Mutating an antibody against ribosome-binding factor A

Ribosome-binding factor A is a bacterial protein that assists maturation of the small ribosomal subunit. Its binding site here centered on a loop running from G23 to F33, flanked by a second loop around K56 to N60 and by the helical residues E22, K63, F74 and Q78.

Target sequence: MTNRTERIGRLMQEKIGALIVEGRIKDPRVNPFLSVTRVSVSRDLAWAEVYISTFKPEANLAKGVEGLQSAAGFIQSQLASLMKLRQTPRLRFHDDLSIKEGFEIVKKIEDLNHGHAEGQ

Starting antibody variable domains: VH: EVKLEESGGGLVQPGGSMKLSCAASGFTLGDSWMDWVRQSPEKGLEWVAEIDGPSDDSAIHYAESVKGRFTVSRDDSKSSVYLQMNSLRAEDTGIYYCSGIAFAYWGQGTLVTVSA VL: QVVLTQSPGIMSASPGEKVTITCSASSSLFVIYWFQQKPGTSPKLWIYSTDDLASGVPARFRGSGSGTSYSLTISRMEAEDAATYYCQQYDKYPYTFGGGTKLEIK

Folding the sequences together gives this model.
Amino acid sequence: MTNRTERIGRLMQEKIGALIVEGRIKDPRVNPFLSVTRVSVSRDLAWAEVYISTFKPEANLAKGVEGLQSAAGFIQSQLASLMKLRQTPRLRFHDDLSIKEGFEIVKKIEDLNHGHAEGQ
Amino acid sequence: EVKLEESGGGLVQPGGSMKLSCAASGFTLGDSWMDWVRQSPEKGLEWVAEIDGPSDDSAIHYAESVKGRFTVSRDDSKSSVYLQMNSLRAEDTGIYYCSGIAFAYWGQGTLVTVSA
Amino acid sequence: QVVLTQSPGIMSASPGEKVTITCSASSSLFVIYWFQQKPGTSPKLWIYSTDDLASGVPARFRGSGSGTSYSLTISRMEAEDAATYYCQQYDKYPYTFGGGTKLEIK
Repeated sequence: MTNRTERIGRLMQEKIGALIVEGRIKDPRVNPFLSVTRVSVSRDLAWAEVYISTFKPEANLAKGVEGLQSAAGFIQSQLASLMKLRQTPRLRFHDDLSIKEGFEIVKKIEDLNHGHAEGQ
Repeated sequence: EVKLEESGGGLVQPGGSMKLSCAASGFTLGDSWMDWVRQSPEKGLEWVAEIDGPSDDSAIHYAESVKGRFTVSRDDSKSSVYLQMNSLRAEDTGIYYCSGIAFAYWGQGTLVTVSA
Repeated sequence: QVVLTQSPGIMSASPGEKVTITCSASSSLFVIYWFQQKPGTSPKLWIYSTDDLASGVPARFRGSGSGTSYSLTISRMEAEDAATYYCQQYDKYPYTFGGGTKLEIK
């Protein structure tokens, strides 16, 4: 069960990411620079928690999350078609600030150490 | 790289017909929605029509000014979108662009002149 | 339909001046887009989702606003910034553009 939900989560991450990059989501708050960092699927496949980040430090992540949440029904419908699941999880979108915070720490270290960073 | 190229424009008399083409390269047209936008000195930039991808039932939307006269279509095997324009009027004169991936990419435009 | 009103219609700025272009919407929107167009070329996406710079856009550009009031600001005008700027919404059908602001270099 854990391996199954982890595989479903990774596949959902790939498919949702593709919808974003291909411009398939018709909400002007959603742009191709948003990325799905992880998807956590409940054991009963009722819910999926989808975590969103961006590589642009100045981008407004909250608006992107709002746009994706507004399109959650469309995204769920696309996933149902693409993945052929018995039950397609309902989607809840969240910001993932860990990548942005990690990037800022690495950049500060690089600025201090002249181009060398000790990352995770 | 993504490229869009419009063709098929030219001179046409009022009441006439014309078909524009938009060829896409550098990305799979696939399930992307595509838009037609025109530009004239009198009205500036004006959205004309949109066609969705096949997974969205190829839904079509028109500006009220062209509804009933213009028809948009797509041929995914040729990575192309088309705009069939009938019953053309002088106010349809302008440069016609196709645009894709949430208006991130635009073609060079093709000039349509409707003149008696 | 949502009417976008840009102001001013035309303006001139000297190199180094701050430039502000406004876009007012007839009803509330989530975001707006900005396009730059130079003579003989097609519009180019400049700022998406109100405040996110498109790729290759210089950092002197800034987008801001919410609801019915939006702006594009250039902190220090450069000669290459002379162009016509359009705001756009595709929040609601029919999609609409502003009338444009022609920005000239003095």

The prefixes H: and L: mark the antibody's heavy and light chains, and unprefixed residues belong to the target. Numbering is sequential along each chain. All structures and binding changes were computed, and none was checked by experiment. Each variant was made from, and compared with, the template, meaning the best design up to that point.

Predicted binding after L:F30H was stronger. This CDR-L1 residue lay against R29 as either phenylalanine or histidine, while its neighbor L:V31 lost contact with K63. A smaller, polar ring may suit an arginine partner better, although the contacts showed no clear cause. The variant became the template.

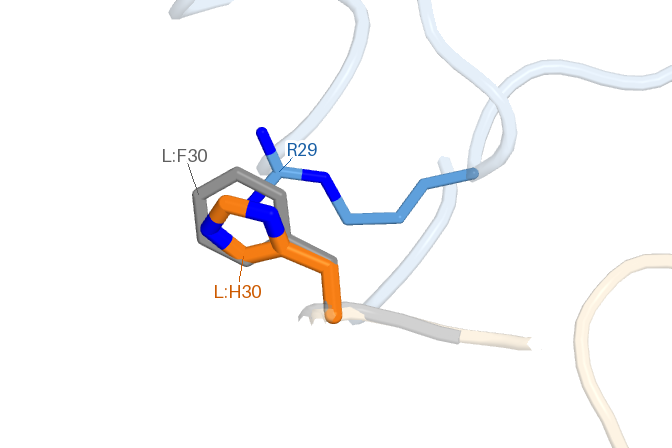
L:F30H beside R29, with the old side chain in gray, the new one in orange and target residues in blue. Dashes in these pictures mark polar contacts in a single prediction; the text follows the consensus of the predictions, so the two can differ.

The modeled complex suggested that H:D31N left binding about the same. In CDR-H1, the aspartate had packed against R24 and formed both a salt bridge and a backbone hydrogen bond with it. Asparagine kept only the packing but added a hydrogen bond to Q78, perhaps an even exchange. The template was unchanged.

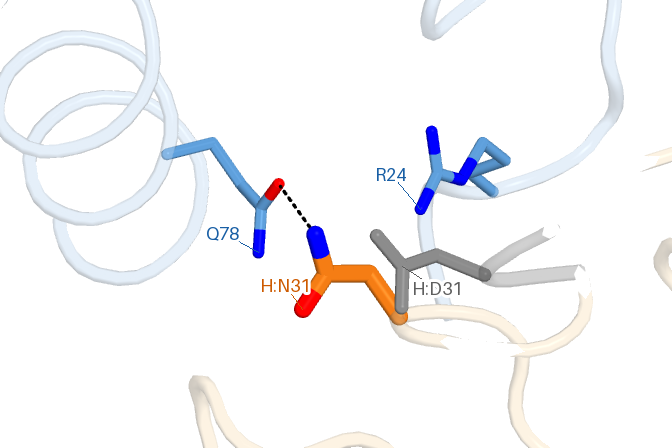
H:D31N with R24 and Q78.

As a result of L:Y90W, predicted affinity increased. The tyrosine in CDR-L3 had rested on P28 alone, whereas tryptophan covered K26, D27 and P28. Elsewhere, H:W33 gained contact with G23 and I25 and H:S32 bonded to the E22 backbone, though L:D52 lost a hydrogen bond to N31. The broader ring probably fitted more of the central loop, and it was carried forward.

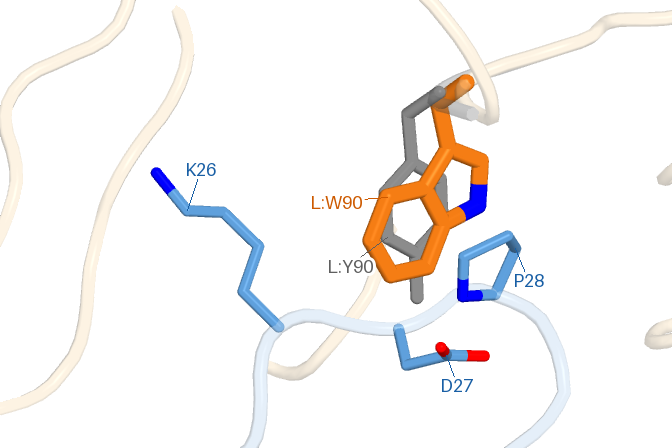
L:Y90W with K26, D27 and P28.

Binding after the reversion L:H30F was computed to be weaker. Both rings again packed against R29. Farther away, contacts with P32 and N31 were gained, while H:S32 lost its bond to E22 and H:I101 left P32. These shifts offered no simple explanation, but histidine had now been preferred in two backgrounds, and it stayed.

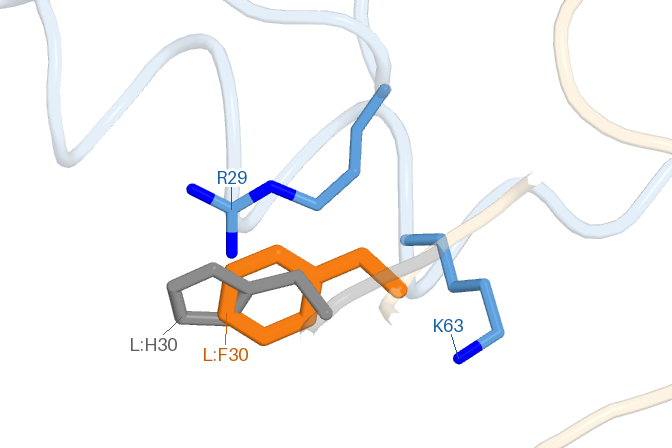
L:H30F with R29 and K63.

Modeling suggested that H:D31S+L:Y33R+L:Y48F greatly loosened binding. In the template, H:D31 touched R24, the framework residue L:Y48 lay against N31 and F33, and L:Y33 in CDR-L1 both packed on P28 and hydrogen-bonded to its backbone. The variant could not be placed reliably on the target, so its contacts were unknown. Putting arginine near an already basic loop may have been costly, but no single mutation could be blamed. The set was discarded.

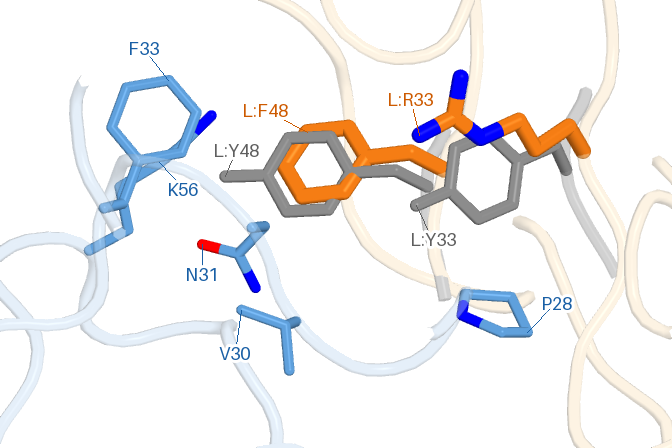
L:Y48F and L:Y33R with P28, V30, N31, F33 and K56.

With L:D51A+L:D52R+L:W90Y, predicted affinity fell sharply. Here too, the binding geometry was uncertain. The mutations removed the salt bridge from L:D51 to K63, reversed the charge of a CDR-L2 residue lying close to N31, K56 and N60, and gave up the tryptophan spanning K26 to P28. Only the return to tyrosine had separate evidence against it. The template stood.

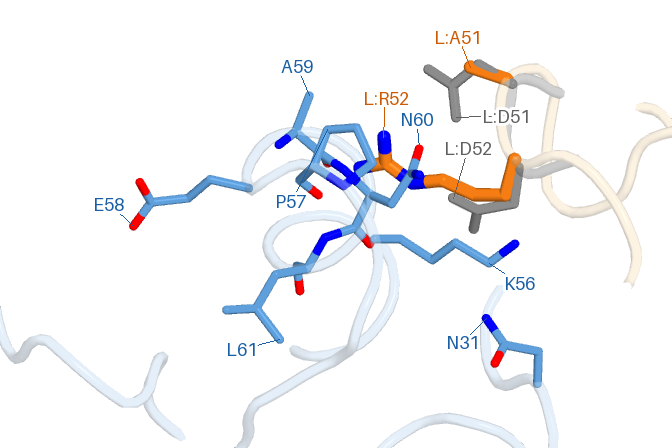
L:D52R and L:D51A, laid onto the template's pose, with N31 and the stretch from K56 to L61.

Binding after H:D56Y was predicted to be stronger. The aspartate in CDR-H2 had only grazed F74. Tyrosine packed against both F74 and K26 and hydrogen-bonded to the backbone of R24 and K26. Its long ring and hydroxyl seemed to join a hydrophobic surface to the loop's polar backbone, outweighing lost contacts from H:D31 to R24, H:S32 to E22 and H:I101 to P32. This variant became the template.

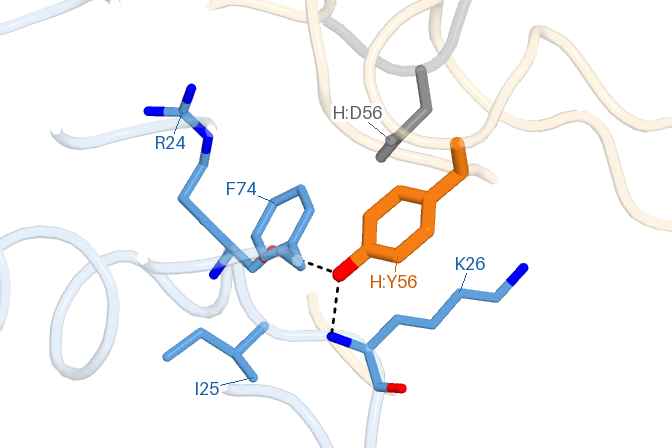
H:D56Y with R24, I25, K26 and F74.

The modeled complex indicated that H:E50H+H:D52E+H:Y56D loosened binding severely. Two CDR-H2 carboxylates had formed salt bridges with K26. Glutamate at H:52 preserved one, but histidine at H:50 scarcely reached the lysine. The reversion at H:56 erased the tyrosine's packing and hydrogen bonds, and H:S55 lost F74 and Q78. The weakened grip on K26 and F74 plausibly explained the result, though each mutation's share was unresolved. None was kept.

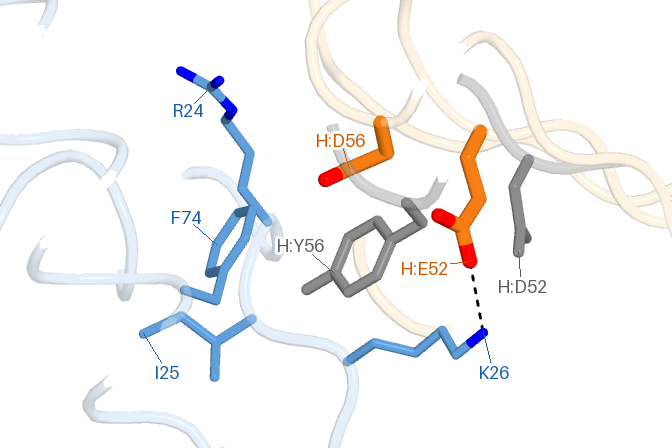
H:Y56D and H:D52E with R24, I25, K26 and F74.

As a result of H:W33Y, computed affinity decreased. Tryptophan in CDR-H1 had lain along G23, R24, I25 and K26, while tyrosine reached only K26. H:D31 regained contact with R24, but this apparently could not make up for the smaller ring. Tryptophan was retained.

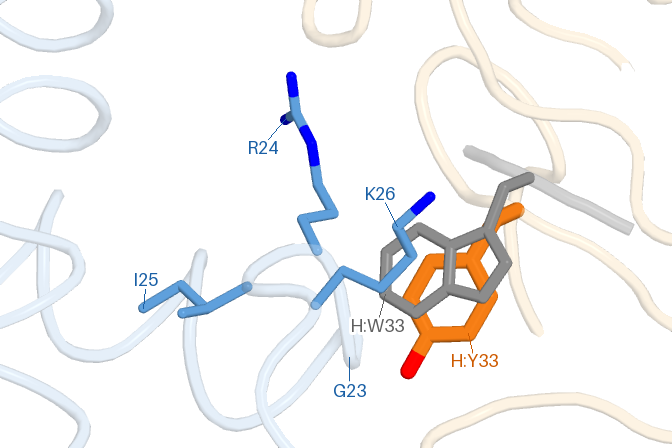
H:W33Y with G23, R24, I25 and K26.

Predicted binding after L:W90F was much weaker. Phenylalanine kept P28 but lost K26 and D27, and added packing from H:D31 and H:D52 did not compensate. Tyrosine had likewise reached only P28, so this position seemed to need the full breadth of tryptophan, which remained in the template.

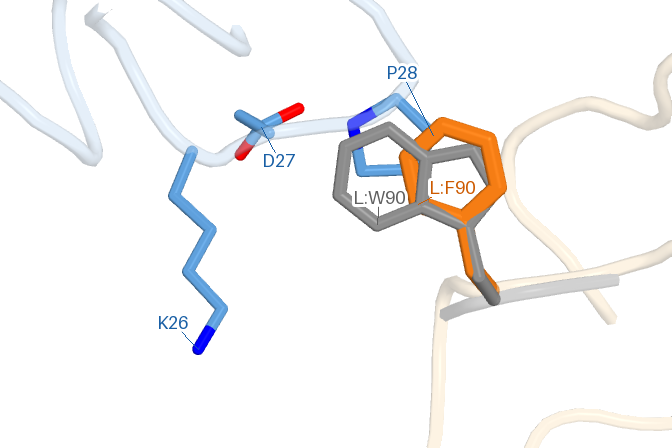
L:W90F with K26, D27 and P28.

The model suggested that H:E50D+L:Y48F+L:D91L loosened binding substantially. The shorter acid at H:50 still paired with K26, and leucine at L:91 in CDR-L3 packed against P28, which aspartate had only brushed. Phenylalanine at L:48 held N31 and F33 but lost P32. Nearby, L:D52 traded its hydrogen bond to N31 for a salt bridge with K56, and L:L53 lost its backbone bond to K56. These modest changes did not readily account for so large a drop, and the variant was set aside.

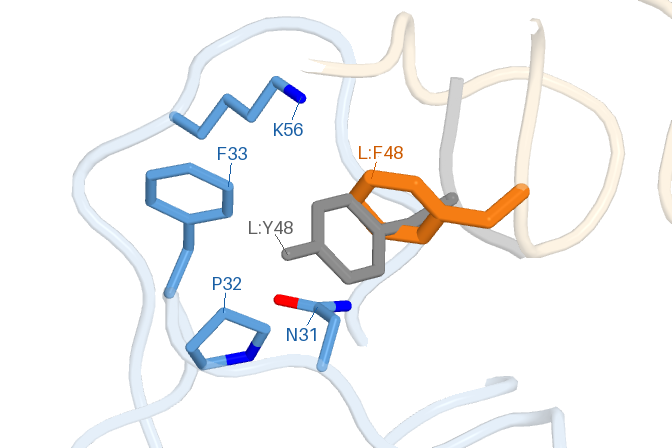
L:Y48F with N31, P32, F33 and K56.

With L:S49A, predicted affinity roughly held. Serine in CDR-L2 had hydrogen-bonded to the P28 backbone, whereas alanine made only marginal contact with P28 and K63. That bond apparently contributed little, perhaps because water could replace it. The template kept serine.

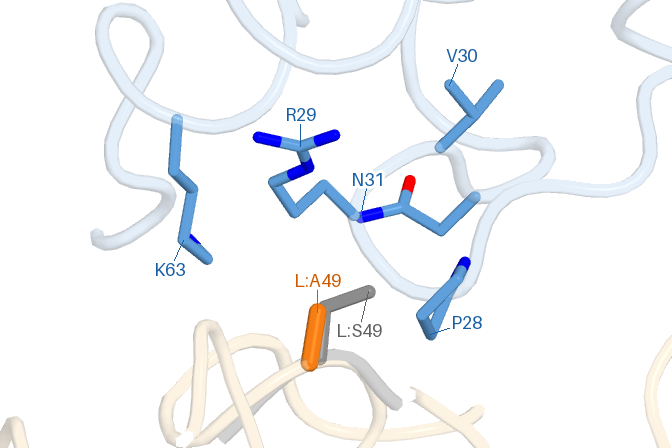
L:S49A with P28, R29, V30, N31 and K63.

Binding after H:D31N, now made in a template carrying L:W90 and H:Y56, was predicted to be stronger. A salt bridge to R24 gave way to packing on the same residue. H:S55 lost its hydrogen bond to Q78, but L:S49 gained one to N31 and L:D52 settled against F33. Since the same mutation had earlier been neutral, its benefit seemed to depend on the background, possibly through a small shift of the whole interface. It was carried forward.

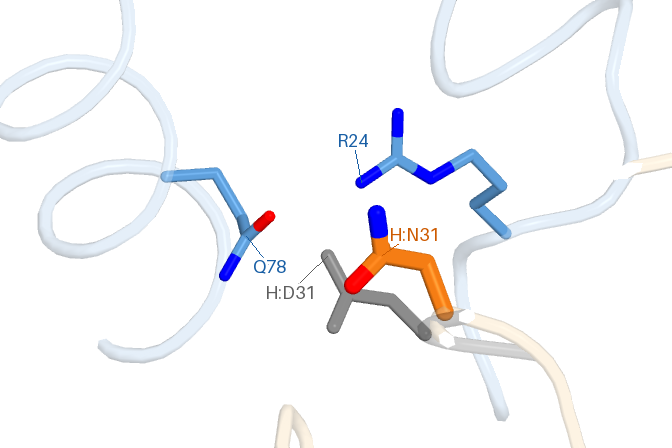
H:D31N with R24 and Q78.

The modeled complex suggested that L:Y48W+L:D51S+L:S55D tightened binding. Tryptophan covered N31, P32 and F33, as tyrosine had. In CDR-L2, L:D51 had by now only skimmed E58, A59 and N60, and serine there hydrogen-bonded to the E58 backbone. L:S55 had made little contact beyond brushing F33, and aspartate there formed a salt bridge with K56. Moving negative charge away from a glutamate and toward a lysine may have helped, but the three mutations were not separated. All were adopted.

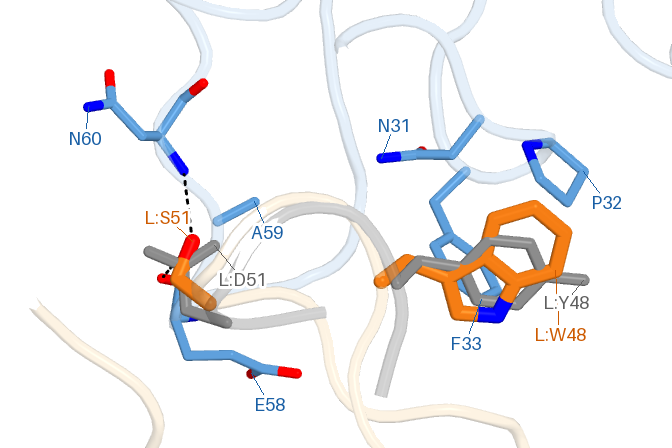
L:Y48W and L:D51S with N31, P32, F33, E58, A59 and N60.

This variant was the best overall, with a confidently modeled interface and much stronger predicted binding than the starting antibody. It carried H:D31N+H:D56Y+L:F30H+L:Y48W+L:D51S+L:S55D+L:Y90W.

Final sequences: VH: EVKLEESGGGLVQPGGSMKLSCAASGFTLGNSWMDWVRQSPEKGLEWVAEIDGPSYDSAIHYAESVKGRFTVSRDDSKSSVYLQMNSLRAEDTGIYYCSGIAFAYWGQGTLVTVSA VL: QVVLTQSPGIMSASPGEKVTITCSASSSLHVIYWFQQKPGTSPKLWIWSTSDLADGVPARFRGSGSGTSYSLTISRMEAEDAATYYCQQWDKYPYTFGGGTKLEIK

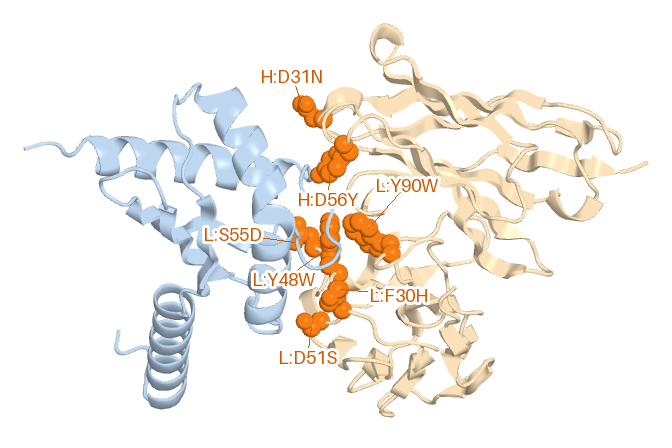
The final complex, with the target in pale blue, the antibody in pale orange and side chains differing from the start as orange spheres.

The predictions favored broad aromatic coverage of the target's R24 to P28 stretch, with tryptophan at H:33 and L:90 and tyrosine at H:56 linking that loop to F74. They preferred histidine to phenylalanine at L:30 beside R29 and, in the later background, asparagine at H:31 beside R24. The best model also paired K26 with acids at H:50 and H:52, held P28 with L:Y33, and placed L:W48 on N31 to F33, L:S51 by E58 and L:D55 by K56, although these residues were tested only in groups. The clearest thing to avoid was a smaller ring at either H:33 or L:90. Combinations that removed acids or introduced arginine near the target's basic residues also fared poorly in the predictions.